Scientist: The target is a type II toxin-antitoxin system HicA family toxin from Caulobacteraceae: MNRDTFLRDLRAYCKKTGAPYRFDAAHGKGGHGRVYVGDAFTTVKHGEISNVVKQGLLKQLGLPKDAF

The starting minibinder is: SEEELSSKQIEELYKAAKKIISDVKKEFKKKGKNVDPADIVVAVMDKFKKYLKEDLGLPEEAIDEAQDILWDVLEDFAKSNEEEEEEEEEEEED

Here is the predicted structure of the unmutated complex.
């Protein structure tokens, strides 16, 4: 999936669960941004995100790897 | 001790990221056979952040930048995992 799809699905999940969501493109370099879910955050690269990396990002944000 | 990464530091970070992945894979293999690749990704990111902070003493800004280097290595790992399932991708339906 690409980053835009990942962020859209993540935002929808956060809305459903009531967790705060924020994406900050200005924090990263090399086309990366930082996404925040509650108190957790991670960096998300621009472009395609593999399924394994997606699952790792979700886990790092404190979410189920299969949240969406 | 500085906010930007040199070319030599970048090369060392690529090597460190690859080594951390290898070490995590070995560690997980010792603990169990059914290793979830997503757990490897999380463990690698955590160990790499620790390495940057504790071993290199990088400030938070440099740590964020160094994690971009880890991305290239993590996607290579993920590609290898996907190629093992190259038959079809639908197995992960669910």
């Amino acid at each position: 999936m690409n980053r835009d799809t990942f962020l859209r699905d993540l935002r929808a999940y956060c809305k459903k669960t009531g967790a705060p969501y924020r994406f900050d493109a200005a924090h990263g370099k090399g086309g990366h941004g930082r996404v925040y879910v509650g108190d957790a955050f991670t960096t998300v690269k621009h472009g395609e995100i593999s399924n394994v990396v997606k699952q790792g990002l979700l886990k790092q944000l404190g979410l189920p790897k299969d949240a969406f | 001790s500085e906010e930007e990464l040199s070319s030599k530091q970048i090369e060392e970070l690529y090597k460190a990221a690859k080594k951390i992945i290898s070490d995590v894979k070995k560690e997980f293999k010792k603990k169990g056979k059914n290793v979830d690749p997503a757990d490897i990704v999380v463990a690698v990111m955590d160990k790499f952040k620790k390495y940057l902070k504790e071993d290199l003493g990088l400030p938070e800004e440099a740590i964020d930048e160094a994690q971009d280097i880890l991305w290239d290595v993590l996607e290579d790992f993920a590609k290898s995992n996907e190629e093992e399932e190259e038959e079809e991708e639908e197995e992960e339906e669910d």

All structures and binding changes here are computed predictions, not measurements.

I'm thinking about V41A/E75D/E82K for the binder. V41 packs against target G56, E75 hydrogen-bonds to target S50 and touches V53, and E82 has no steady contact. Worth it?

Colleague: Probably not; binding is predicted to fall, and no reliable pose emerges. Shortening two contact residues may leave both out of reach. The starting design remains our template.

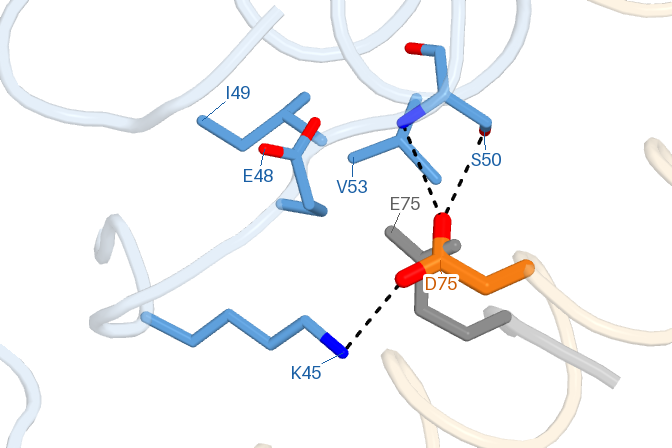
Binder edit E75D near target S50 and V53, with the old side chain gray, the new one orange and target residues blue. Dashes in these pictures mark polar contacts in a single prediction; the text counts only contacts that most of the models share.

Scientist: True or false: E82Q/E92Y, at two binder positions without steady target contacts, would favor binding.

Colleague: False; predicted binding is about the same. Neither new residue engages the target, which probably explains it, although binder D68 loses its hydrogen bond to target H32. The template stays.

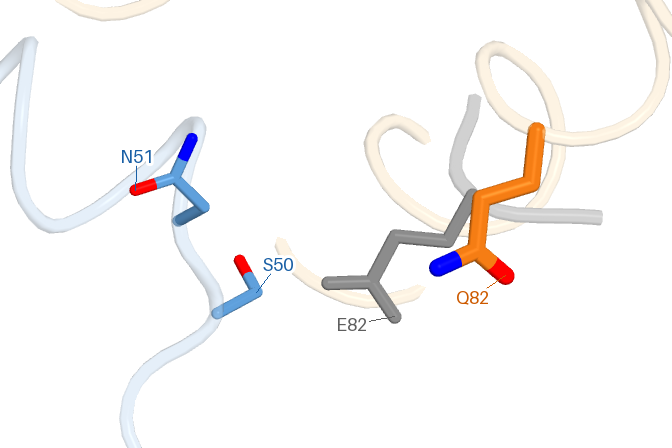
Binder edit E82Q near target S50 and N51.

Scientist: In binder helix 3, E61 has no steady partner, D68 hydrogen-bonds to target H32, and W71 lies against target H32, T43, V44, K45, V53 and L57. Is binding preserved, improved or reduced following E61I/D68A/W71Q?

Colleague: Improved, in the prediction, so this becomes the template. Q71 hydrogen-bonds to the backbone of target T43 and K45, A68 rests against target H32, and I61 grazes target H27. Binder E60 and D72 gain salt bridges to target R34 and K45, respectively. Glutamine's amide both donates and accepts hydrogen bonds, so it may suit exposed backbone better than tryptophan does, though no edit is isolated here.

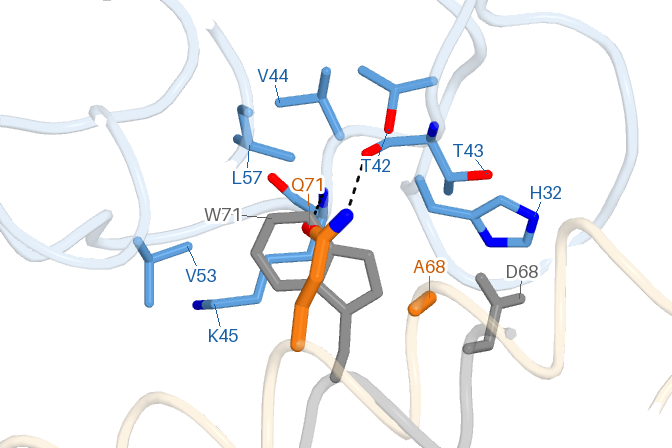
Binder edits W71Q/D68A near target H32, T43 and K45.

Scientist: Is D46H/E65L worth making? Binder D46 now hydrogen-bonds to target Q60, and binder E65 leans on target H32.

Colleague: Not for binding; no real change is expected, so we keep the template. H46 loses the hydrogen bond, L65 still touches target H32, and binder D72 adds packing against target K45. These differences may be minor or cancel out.

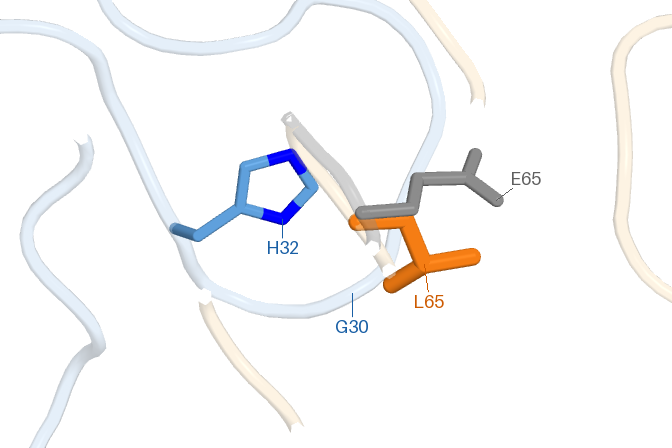
Binder edit E65L near target G30 and H32.

Scientist: Binder D36 pairs with target K65, and binder V41 touches target V52 and G56. Q71 holds the target backbone, while E75 hydrogen-bonds to both the side chain and backbone of target S50. True or false: D36S/V41K/Q71L/E75L would favor binding.

Colleague: False; predicted binding is far worse, with no dependable pose. Leucine side chains cannot make those hydrogen bonds, and lysine may fit poorly in valine's nonpolar spot.

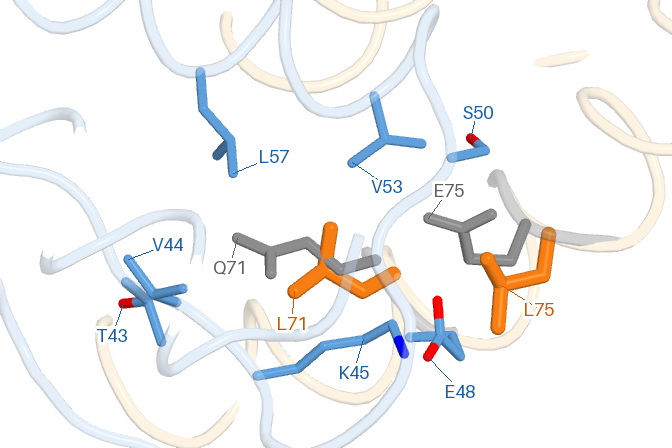
Binder edits E75L/Q71L, laid onto the earlier design's pose, near target T43, K45 and S50.

Scientist: Does E2P/A16V/A62L/D72E preserve, improve or reduce binding? Of these binder residues, only D72 has a steady contact, its salt bridge to target K45.

Colleague: It improves predicted binding, and all four edits enter the template. E72 keeps the bridge and also packs against K45, while binder I61 settles against target H27. Glutamate's extra reach may help, but the other three edits, still without steady contacts, could act through the binder's fold.

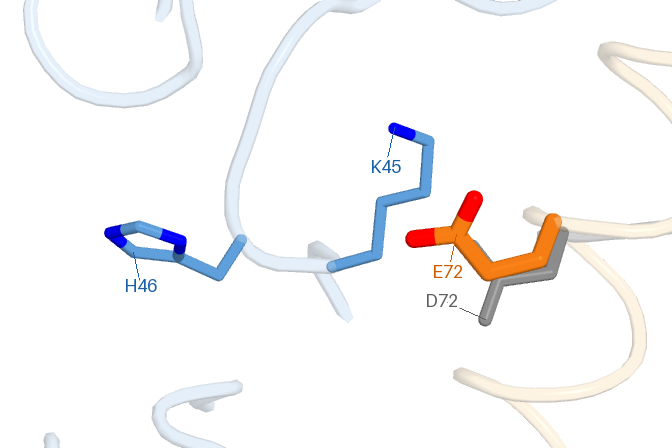
Binder edit D72E near target K45 and H46.

Scientist: I'm considering Q71N/E75I. Binder Q71 bonds to the backbone of target T43 and K45, and binder E75 bonds to target S50 while touching K45, I49 and V53. Worth it?

Colleague: Probably not; binding is predicted to fall sharply. N71 keeps only the bond to T43, and I75 merely brushes target E48, S50 and V53. Asparagine seems too short to span both backbone sites, and isoleucine has no polar group to offer S50.

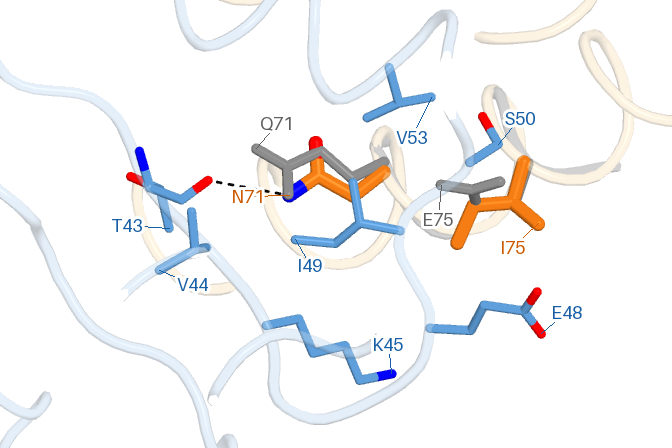
Binder edits E75I/Q71N near target T43, K45 and S50.

Scientist: Binder V42 sits against target G56 and K59, binder Q71 and E72 both engage target K45, and binder L74 just reaches target V53. True or false: V42A/Q71K/E72Y/L74D would favor binding.

Colleague: False; it is predicted to strongly disfavor binding, and the binder cannot be placed with confidence. Plausibly, removing the amide and the salt bridge while adding positive charge beside target K45 is too costly.

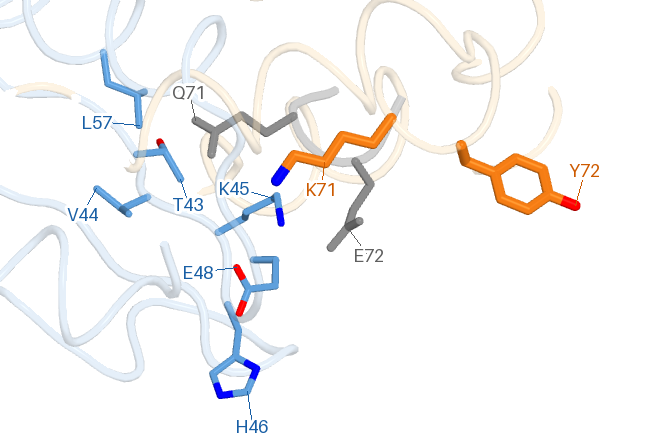
Binder edits E72Y/Q71K, laid onto the earlier design's pose, near target T43, K45 and H46.

Scientist: Is binding preserved, improved or reduced following A38N/E60F/D64S/E65Y? Binder A38 touches target Q55, E60 and D64 both form salt bridges to target R34, and E65 touches target H32.

Colleague: Greatly reduced, by the prediction. N38 and Y65 keep the old partners. F60 packs against target R34 and F41, and both its backbone and S64 hydrogen-bond to R34. Those neutral contacts may be poor substitutes for two salt bridges. Binder D39 also loses its bridge to target K59, and binder V41 and V42 leave target G56.

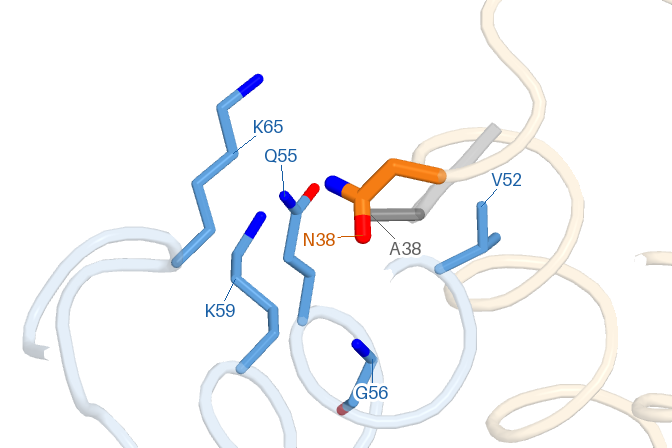
Binder edit A38N near target V52, Q55 and G56.

Scientist: Would V41F/V42Q be worthwhile? In binder helix 2, V41 covers target V52 and G56, and V42 covers target G56 and K59.

Colleague: Probably not; weaker binding is expected. F41 reaches target V53, G56, L57 and Q60, and Q42 hydrogen-bonds to that same Q60. However, binder M45 loses target L57, and binder D46 loses target Q60. Glycine lets a neighboring helix come close, so larger residues facing G56 may disturb the fit.

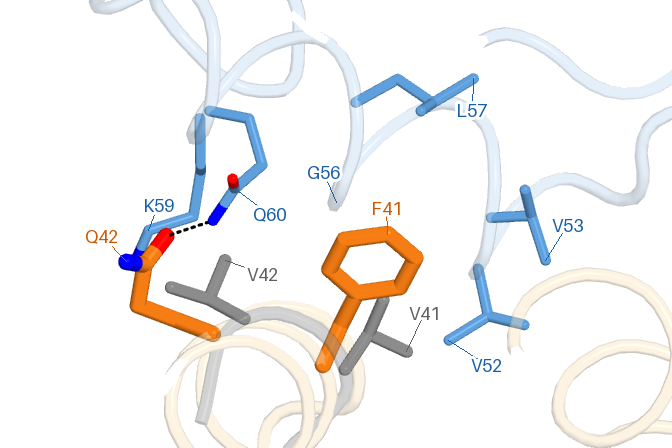
Binder edits V41F/V42Q near target G56, L57 and Q60.

Scientist: Binder F48 has no steady contact, and K49 only skims target F41. True or false: F48M/K49R would favor binding.

Colleague: True, according to the prediction, and this is the new template. R49 packs against target F41, though close to the like-charged target R34, and M48 makes no steady contact. Binder V42 gains target Q60, while binder I61 stops packing against target H27. Arginine's flat end may suit the aromatic ring, but M48 could contribute indirectly.

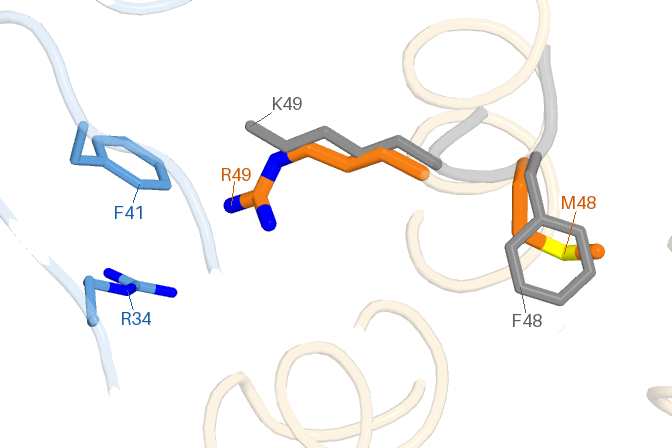
Binder edits K49R/F48M near target R34 and F41.

Scientist: Binder E4 and D39 currently form salt bridges to target K29 and K59, respectively. Binder E65 touches target H32, and E75 bonds to target S50. Does E4H/D39I/E65D/E75G preserve, improve or reduce binding?

Colleague: It reduces predicted binding. H4 has no steady partner, I39 hardly reaches target K59, and G75 only grazes target S50 and V53. D65 adds a hydrogen bond to target H32, apparently too little to offset the lost polar contacts.

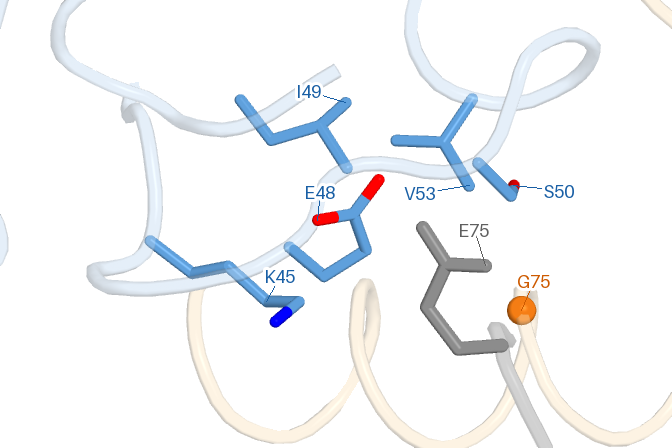
Binder edit E75G near target K45, S50 and V53.

Scientist: How about E4D/D36S/M45F/E60Q? Binder E4, D36 and E60 pair with target K29, K65 and R34, in that order, and binder M45 rests on target L57 and Q60. Worth it?

Colleague: Probably not; a large loss of binding is predicted. D4 and S36 have no steady contacts, and the binder's Q60 touches target F41 instead. F45 meets target G56 and Q60, while binder V42 and D46 lose that glutamine. Three broken salt bridges and a bulkier ring could all contribute.

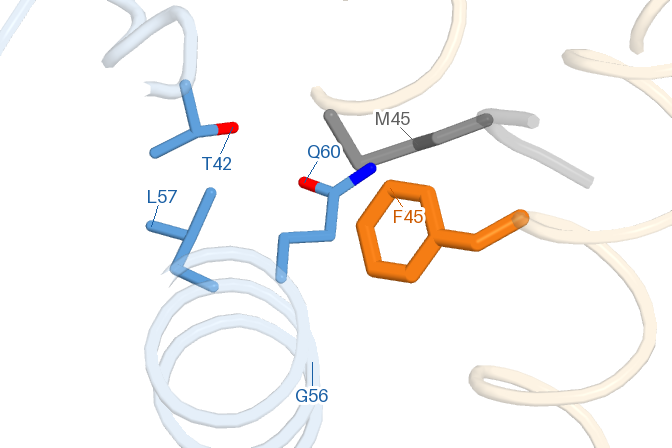
Binder edit M45F near target G56, L57 and Q60.

Scientist: True or false: V41E/E75I would favor binding. Binder V41 packs against target V52 and G56, and E75 has its hydrogen bonds to target S50.

Colleague: False; modelled binding is far weaker. E41 makes only glancing contacts, I75 lies against target V52, and binder M45 and D46 lose their hold on target Q60. The likely trouble is a charge on a nonpolar patch combined with the missing bonds to S50.

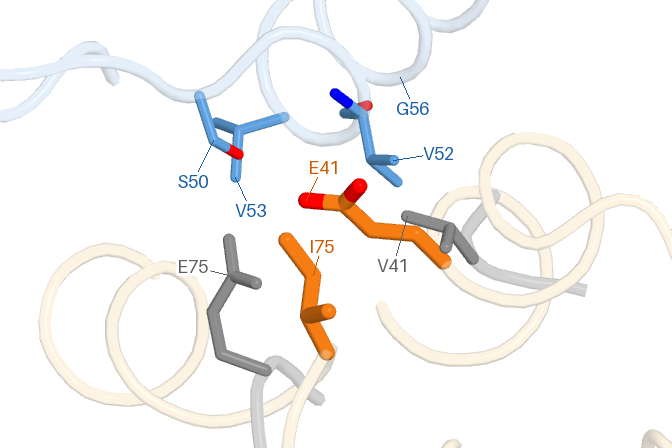
Binder edits E75I/V41E, with the old binder laid onto the new pose, near target S50, V52 and G56.

Scientist: Is binding preserved, improved or reduced following R49N/E75I? Binder R49 lies on target F41 near R34, and E75 bonds to target S50.

Colleague: Sharply reduced, in the prediction, with no trustworthy pose. Removing the like charge near target R34 does not rescue the design. The recurring losses with E75I point toward the S50 bonds, although that edit has not appeared alone.

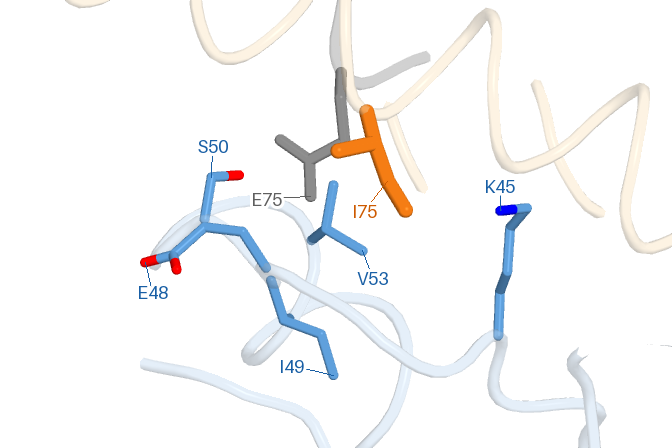
Binder edit E75I near target K45, S50 and V53.

Scientist: I'm thinking about E4S/P59S, both in binder loops. E4 forms a salt bridge with target K29, and P59 has no steady contact. Worth it?

Colleague: Probably, yes. A gain in binding is predicted, so both edits are kept. Neither serine steadily touches the target and the bridge is gone, so the contacts don't explain the gain.

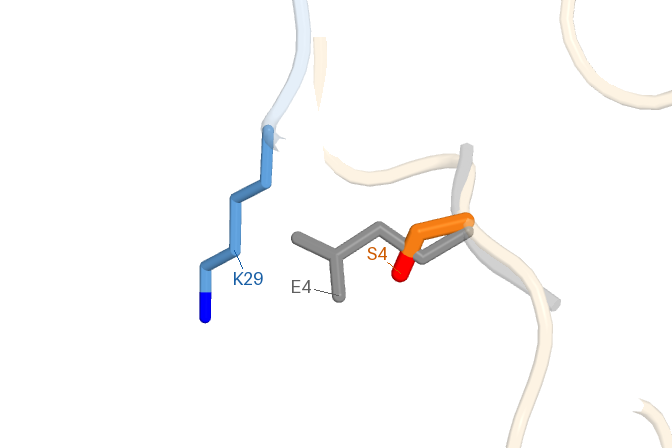
Binder edit E4S near target K29.

Scientist: Which design is best overall?

Colleague: That one, carrying E2P/E4S/A16V/F48M/K49R/P59S/E61I/A62L/D68A/W71Q/D72E. It is predicted to bind far better than the start, with a confidently modelled interface: SPESLSSKQIEELYKVAKKIISDVKKEFKKKGKNVDPADIVVAVMDKMRKYLKEDLGLSEILIDEAQAILQEVLEDFAKSNEEEEEEEEEEEED

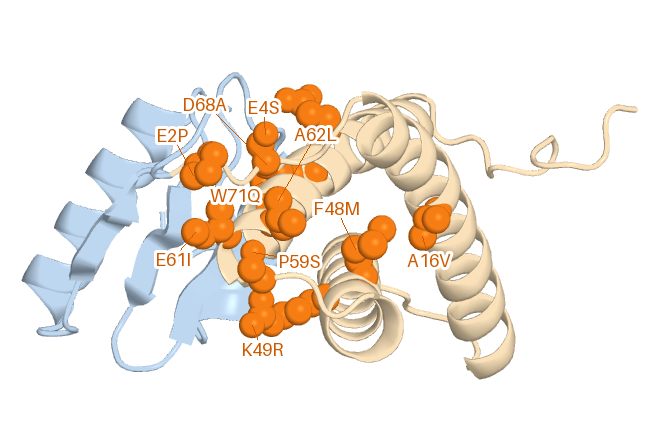
The whole final complex, with the target pale blue, the binder pale orange and side chains that differ from the start as orange spheres.

Scientist: So what does this target want from a binder?

Colleague: Along binder helix 3, the predictions favor polar groups with enough reach: glutamine at 71 for the backbone of target T43 and K45, glutamate at 72 for target K45, and glutamate at 75 for target S50. Acids at 60 and 64 pair with target R34, and a small alanine at 68 fits against target H32.

Along helix 2, they favor modest nonpolar side chains, A38, V41, V42 and M45, against the target helix around G56. Nearby, binder D36 and D39 meet target K65 and K59, and binder R49 lies on target F41.

They disfavor shortening binder Q71 or E75 or making them nonpolar, changing the size or charge of V41, and removing several salt bridges at once, though the bridge to target K29 appears dispensable. Because every design combines edits, each single-position preference remains an inference.